How does a small helical protein hold a surface that is both greasy and charged? That is the problem posed by MecI, the bacterial methicillin resistance regulatory protein. Its site is mostly helical, with phenylalanines, leucines and methionines lying among acidic and basic side chains, and a binder has to accommodate both kinds. All structures and outcomes here are computed rather than measured, so a better rank means only a better predicted interface.

The target sequence is: MEKELTKVELQLMNVLWDKEAAFVNDILEALPDPKPAYNTVSTFMRILVNKGFVDYKAMGKSHQYFPLVSREAYMDYFLSGVKNTFFRGSFQSMLSFFAKKENLSKKQMDELIALLNENKR

The starting binder, 68 residues folded into three helices, is: EREREREREREFIMYVALAGFLAEAYVRETGGSPREAFDLSYNVLMADSPEEARRRTSRIYRALLAAQ

This is the structural model for those sequences.
């Protein structure tokens, strides 16, 4: 299964999660102007089916798409993968880089680390 | 030039990762929902540049500080 979504794919999933089930035209109506072409959205929905994120019911000539992966499940998966990658590599480097860009003091950085390391249920 | 583009992509992904950690901490602190954490992270993910992603991440961080 493909695990990552592109920005466009995630935008479409976000629309579908809100609607629970939708035809391509329903998705188009929810997208901001300028809207993509119908066939462009249809192609991305097929990509999402192939990635295992959506399925569809045939309703005449149209497909009604619905999510297979919930919003919560995707976020849990995405954040866990990101956390694992950064904890293995450079969580401290990430925080140091952010702290430098934000001009945080050492005290502020230590407080940030403490907040992010709170492992409450 | 490709090296610069890969570096900017790594920087962007780093801000999305940090935003995810901050968003979880923020909703934990405020009693918010998983949907709120998703919306905060989504906003950062949809930024058009690493600089905008940083600004949006900083906004979450400052909201977390204010909630304490």
């Amino acid at each position: 299964m493909e695990k990552e979504l592109t920005k466009v794919e995630l935008q479409l999933m976000n629309v579908l999660w809100d609607k629970e089930a939708a035809f391509v035209n329903d998705i188009l109506e929810a997208l901001p102007d300028p809207k993509p072409a119908y066939n462009t959205v249809s192609t991305f929905m097929r990509i999402l089916v192939n990635k295992g994120f959506v399925d569809y019911k045939a309703m005449g000539k149209s497909h009604q798409y619905f999510p297979l992966v919930s919003r919560e499940a995707y976020m849990d998966y995405f954040l866990s993968g990101v956390k694992n990658t950064f904890f293995r590599g450079s969580f401290q480097s990430m925080l140091s880089f952010f702290a430098k860009k934000e001009n945080l003091s050492k005290k502020q950085m230590d407080e940030l680390i403490a907040l992010l390391n709170e492992n409450k249920r | 030039e490709r090296e610069r583009e890969r570096e900017r992509e790594r920087e962007f992904i780093m801000y999305v990762a940090l935003a995810g950690f901050l968003a979880e901490a923020y909703v934990r602190e405020t009693g918010g929902s998983p949907r709120e954490a998703f919306d905060l992270s989504y906003n950062v993910l949809m930024a058009d540049s690493p600089e905008e992603a940083r600004r949006r991440t900083s906004r979450i961080y400052r909201a977390l500080l204010a909630a304490q």

Each mutant is made from the incumbent, the best design so far, and compared with it. Substitutions are always in the binder, and target residues are marked as MecI's or the target's.

Problem. In the binder's first helix, L18 rests against MecI's M94 and F98; in the third, S58 hydrogen-bonds to MecI's E102. What do L18W and S58K do together?

Solution. The mutant ranks about level, so the incumbent stays. W18 adds target L95, L112 and L116 and a hydrogen bond to the M94 backbone. K58 forms a salt bridge with target E102, while binder R62 loses its own. Gains and losses may cancel.

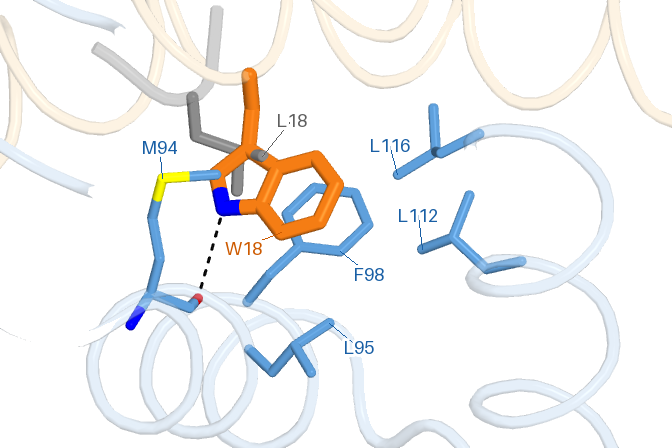
L18W among target M94, L95, F98, L112 and L116, with the old side chain gray, the new one orange and the target blue. Each close-up shows one of several predicted models, with close polar atoms joined by dashes; the text counts only contacts that most of the models share.

Problem. Binder L18 touches target M94 and F98, and E24, on the same helix, touches target L79. How does L18A with E24Q fare?

Solution. The rank hardly moves, and neither is kept. A18 still meets MecI's F98, Q24 still meets its L79, and binder L22 now reaches F98 too. Position 18 appears tolerant of both small and large side chains.

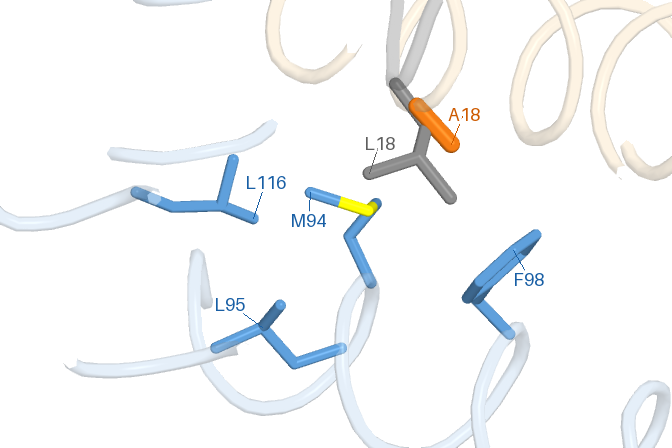
L18A beside target M94, L95, F98 and L116.

Problem. In the first helix, F21 lies against MecI's K83, F91 and M94, while L22 only grazes its L112 and L116. What follows from F21I with L22Y?

Solution. This mutant ranks worse, and the model cannot place it reliably. Isoleucine branches close to the backbone and tyrosine is bulky, so either might disturb the fit.

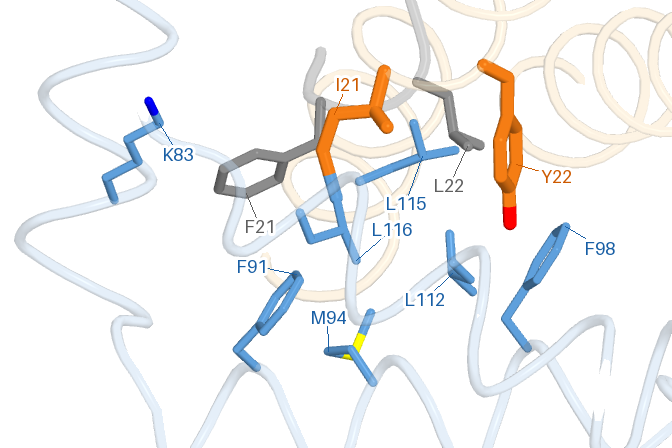
F21I and L22Y near target K83, F91, M94, F98, L112, L115 and L116.

Problem. Binder F21 has those same partners, and Y61, in the third helix, sits against target F98, L104 and L112. What about F21L with Y61R?

Solution. The ranking is essentially unchanged, as is the incumbent. L21 exchanges the old partners for MecI's V82. R61 keeps the tyrosine's contacts and pairs with target E102, but binder R62 gives up that pairing, suggesting a mere swap of salt bridges.

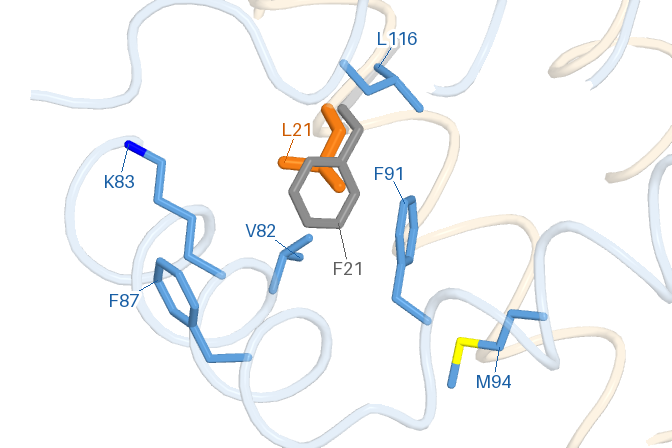
F21L with target V82, K83, F87, F91, M94 and L116.

Problem. F38, in the binder's second helix, contacts MecI's W17, R71 and M75. R54, in the third, touches MecI's K101 and pairs with its E102. How do F38D and R54D rank?

Solution. They rank worse, with no dependable bound structure. One aspartate replaces a ring in largely nonpolar surroundings, and the other could repel target E102. Either may be responsible.

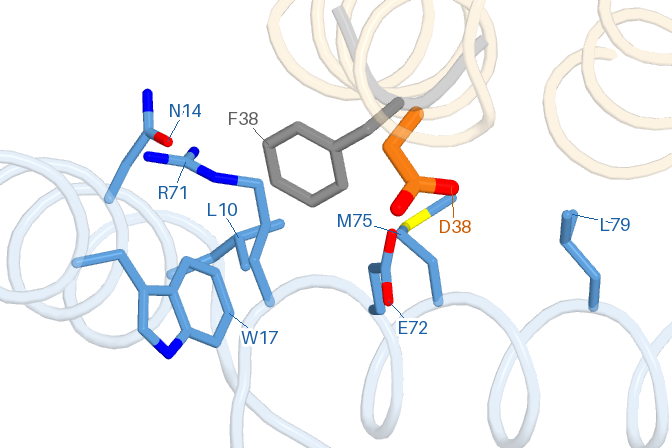
F38D, laid onto the earlier design's pose, near target L10, N14, W17, R71, E72, M75 and L79.

Problem. Binder Y61 leans on target F98, L104 and L112. What does Y61R do alone?

Solution. It ties with the incumbent and is not retained. Arginine's long aliphatic stem preserves those contacts, and its charged tip pairs with MecI's E102. Binder R62 again loses that salt bridge, so there is probably little net gain.

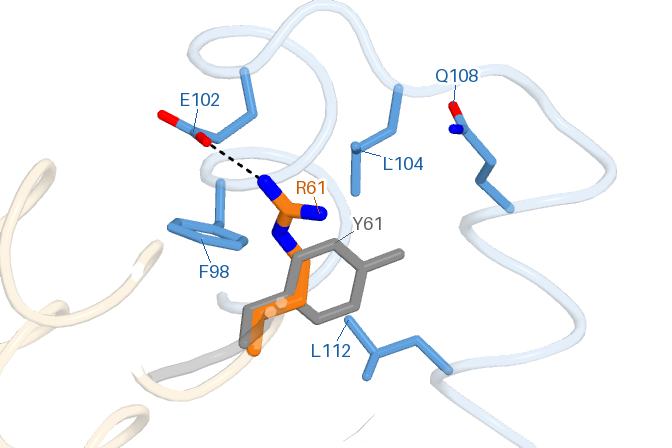
Y61R with target F98, E102, L104, Q108 and L112.

Problem. In the second helix, L45 touches MecI's L10 and makes a backbone hydrogen bond to its K7. What is the effect of L45M?

Solution. The mutant ranks better and becomes the incumbent. The hydrogen bond is gone, but M45 contacts target M75 and F78 as well as L10, and binder I13 now meets target F86. Methionine's longer, flexible, unbranched chain probably reaches nonpolar surface that leucine cannot.

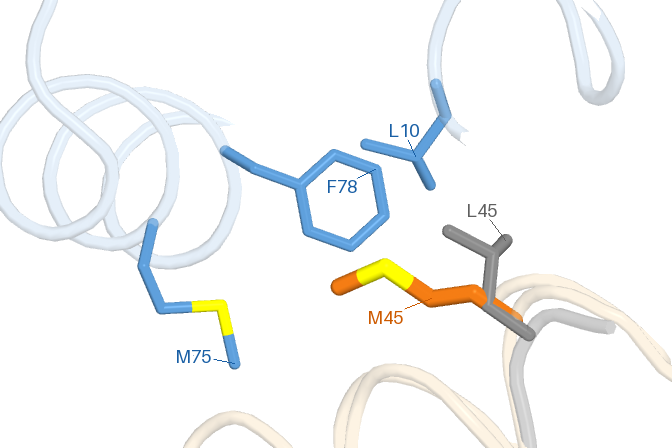
L45M against target L10, M75 and F78.

Problem. Binder M45 now spans target L10, M75 and F78, and Y61 still touches target F98, L104 and L112. Where do M45V and Y61F lead?

Solution. The pair ranks worse. F61 keeps the tyrosine's partners, whereas V45 reaches only MecI's L10. Lost reach at position 45 is the likelier cause, though it is not tested separately.

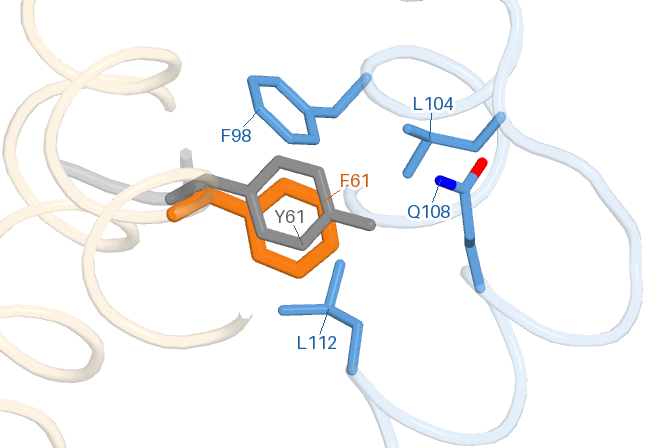
Y61F beside target F98, L104, Q108 and L112.

Problem. In the incumbent, F21 contacts MecI's K83 and M94, and R54 touches its K101 and pairs with its E102. What comes of F21W with R54I?

Solution. The mutant ranks far worse, and its placement is uncertain. Tryptophan may be too large here, and isoleucine cannot make the salt bridge; the two effects cannot be separated.

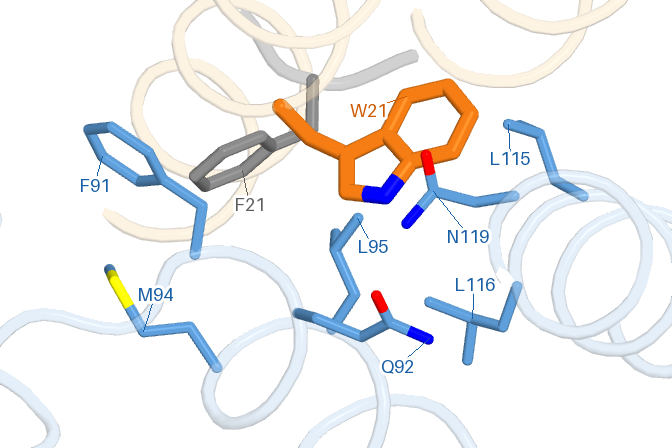
F21W near target F91, Q92, M94, L95, L115, L116 and N119.

Problem. The ring of binder F38 lies against target W17, R71 and M75. How does F38K compare?

Solution. It ranks about the same and is set aside. K38 pairs with MecI's D76 instead. Binder E24 gains a salt bridge to target K83, while binder R35 loses one to target D18. The interface seems to rearrange into a comparable alternative.

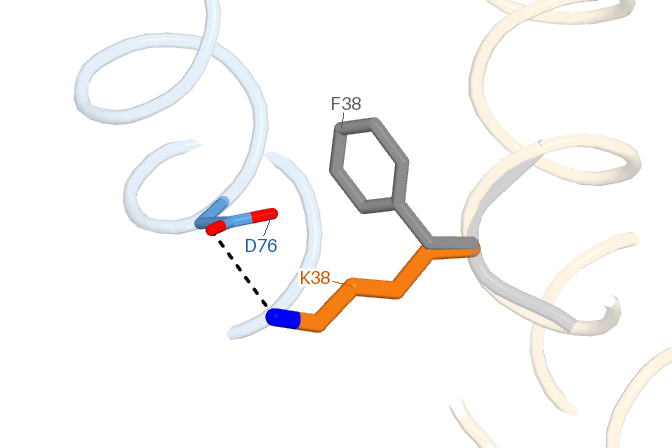
F38K and target D76, with the old binder laid onto the new pose.

Problem. E11, in the binder's first helix, touches MecI's F97. What happens with E11G?

Solution. There is no real change in rank, and the incumbent stands. G11 has no consistent target partner, and binder M14 also loses touch with MecI's F97, though binder L18 gains its L116. The glutamate appears dispensable in this design.

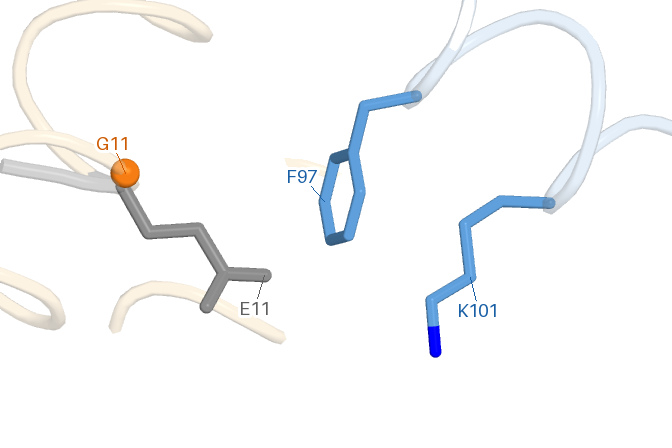
E11G near target F97 and K101.

Problem. In the second helix, R35 pairs with MecI's D18 and lies against its like-charged R71, while Y42 contacts its L10 and N14. How does R35P with Y42H do?

Solution. It ranks worse, without a trustworthy pose. Proline removes the charge and can strain a helix, and histidine offers a smaller, more polar ring. Either could account for the drop.

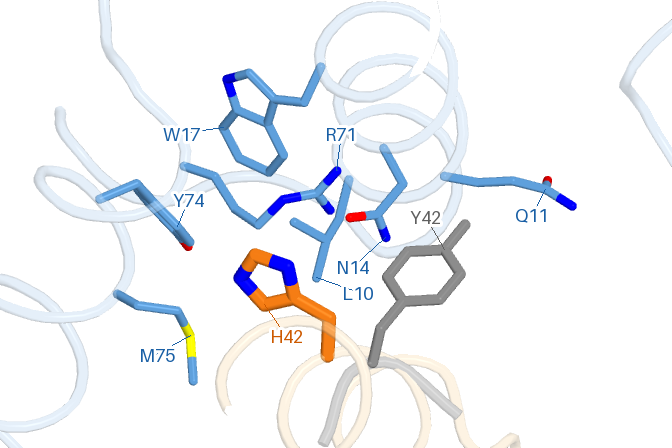
Y42H among target L10, Q11, N14, W17, R71, Y74 and M75.

Problem. Binder S41, also in the second helix, touches target M75. What does S41E change?

Solution. This single substitution ranks worse, and no bound arrangement is predicted with confidence. A larger, charged side chain plausibly fits badly against the nonpolar methionine.

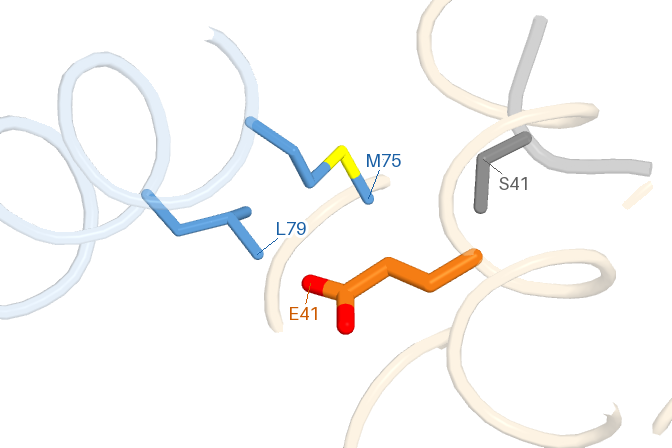
S41E beside target M75 and L79.

Problem. M14, in the first helix, nestles among MecI's F86, M94 and F97, and S58 hydrogen-bonds to its E102. What is the result of M14E with S58A?

Solution. The mutant ranks far worse and cannot be positioned reliably. Burying a carboxylate among nonpolar groups is costly, which makes M14E the main suspect, but S58A also removes a hydrogen-bonding group.

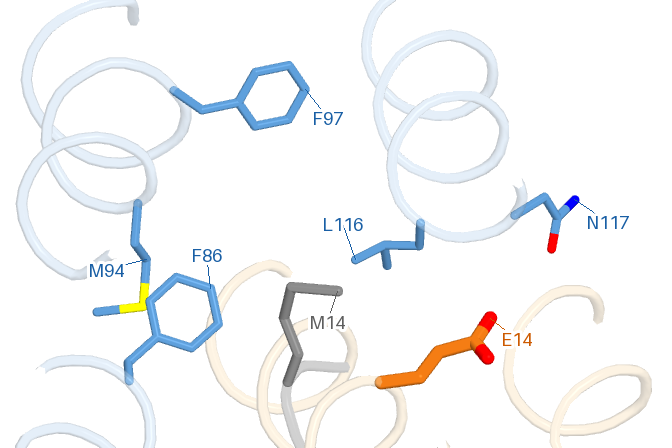
M14E with target F86, M94, F97, L116 and N117.

Problem. Binder E24 now only brushes target L79, and L65, late in the third helix, has no regular partner. How do E24K and L65F fare?

Solution. Together they rank better, and both are carried forward. K24 touches MecI's M75 and forms a salt bridge with its D76, while F65 meets its E111, L112 and L115. Complementary charge and added nonpolar contact may both help.

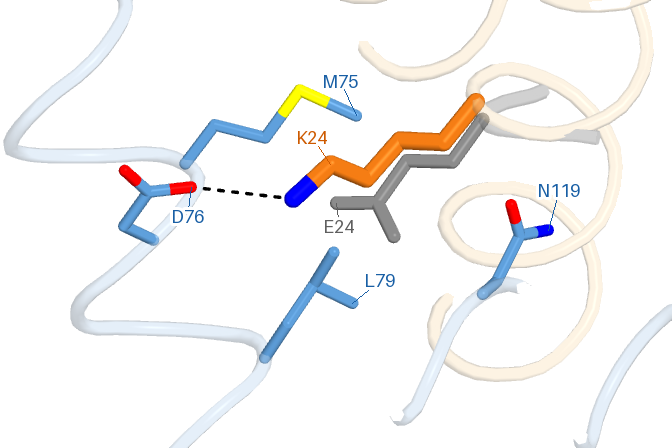
E24K near target M75, D76, L79 and N119.

Problem. Binder R35 still pairs with target D18 beside target R71, and D39, a turn along the helix, makes no lasting contact. What about R35D with D39N?

Solution. This combination ranks far worse. Both new residues merely skim MecI's R71, and the salt bridge to its D18 disappears. Reversing the charge at position 35 is the probable cause, although D39N may contribute.

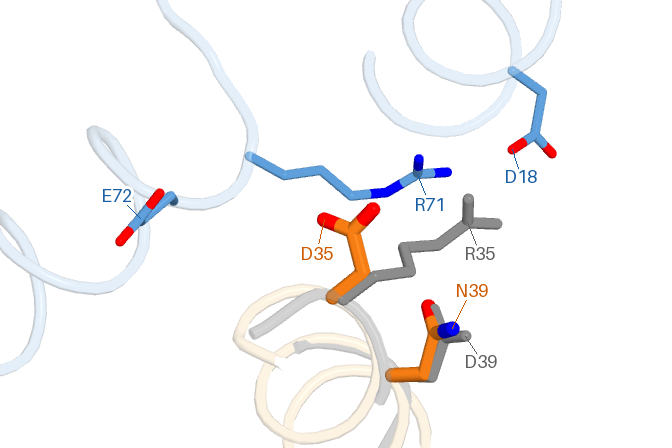
R35D and D39N with target D18, R71 and E72.

Problem. In the present incumbent, F21 touches MecI's L79, and Y61 its F98, L104 and L112. What do F21L and Y61R do on this background?

Solution. The mutant ranks far better and takes over as incumbent. L21 sits among target L79, F91, F98 and L116, and binder M14 and A17 also gain target F98. R61 leaves the tyrosine's partners and pairs with target E102. The same pair was neutral before L45M, E24K and L65F, so those substitutions apparently permit a different seating of the first helix. Neither new residue can be credited alone.

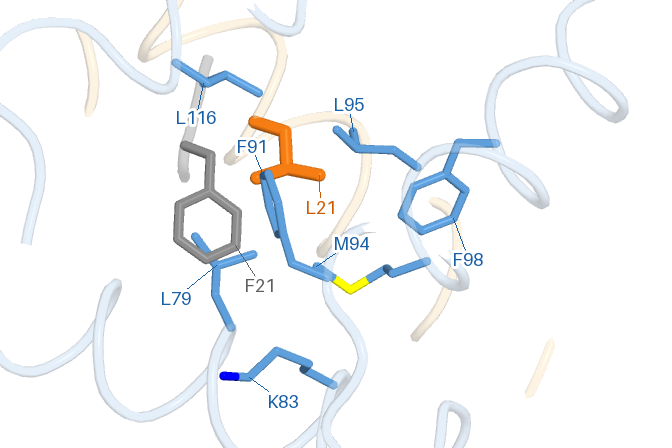
F21L among target L79, K83, F91, M94, L95, F98 and L116.

Problem. A47, in the loop after the binder's second helix, makes a backbone hydrogen bond to MecI's K7. What does A47S do?

Solution. The two designs rank alike, and the incumbent remains. S47 keeps the bond, as expected of an interaction that needs no particular side chain.

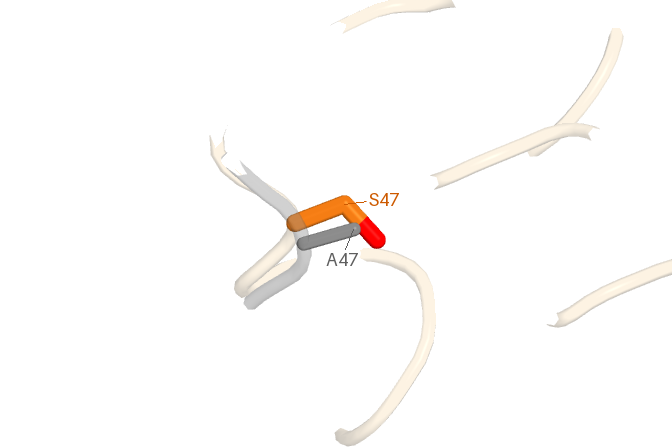
A47S, with no target residue near enough to be drawn.

The best design overall carries F21L, E24K, L45M, Y61R and L65F. It ranks far better than the start, and its interface is predicted with confidence.

Its sequence is: EREREREREREFIMYVALAGLLAKAYVRETGGSPREAFDLSYNVMMADSPEEARRRTSRIRRALFAAQ

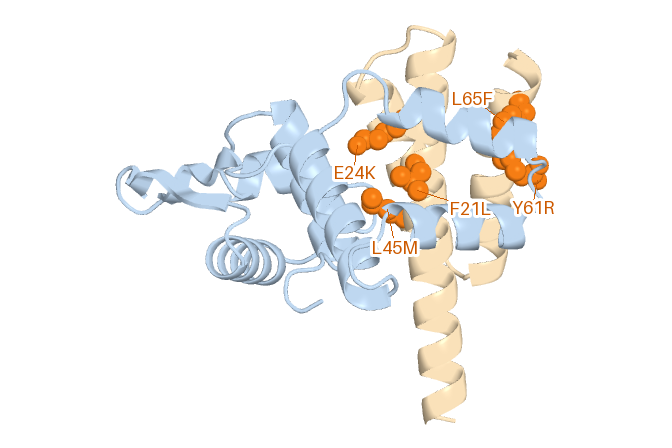
The final complex, with the target pale blue, the binder pale orange and side chains that differ from the start as orange spheres.

The predictions favor a binder with nonpolar side chains at the heart of the interface. On the first helix, M14 meets MecI's V82, F86, F87, F97 and F98, and L21 meets its L79, F91, F98 and L116. On the second, the long, flexible M45 reaches target L10, Y74 and M75, the clearest gain from a single substitution. Alongside it, binder F38 and Y42 cover the target's W17 and L10, although lysine is tolerated at 38. On the third helix, F65 ends up against target L104 and Q108.

Around this core, the favored design sets positive side chains opposite MecI's acids: binder K24 with target D76, R35 with D18, and R61 with E102. An added salt bridge seems to offer little when it only replaces another.

The predictions disfavor glutamate at binder position 41. On the weaker evidence of paired substitutions, they also argue against acids at 14, 35, 38 and 54, proline at 35, valine at 45, and isoleucine or tryptophan at 21. Positions 11, 18 and 47 look permissive in the backgrounds tested, but a neutral change can rank very differently once other parts of the binder have changed.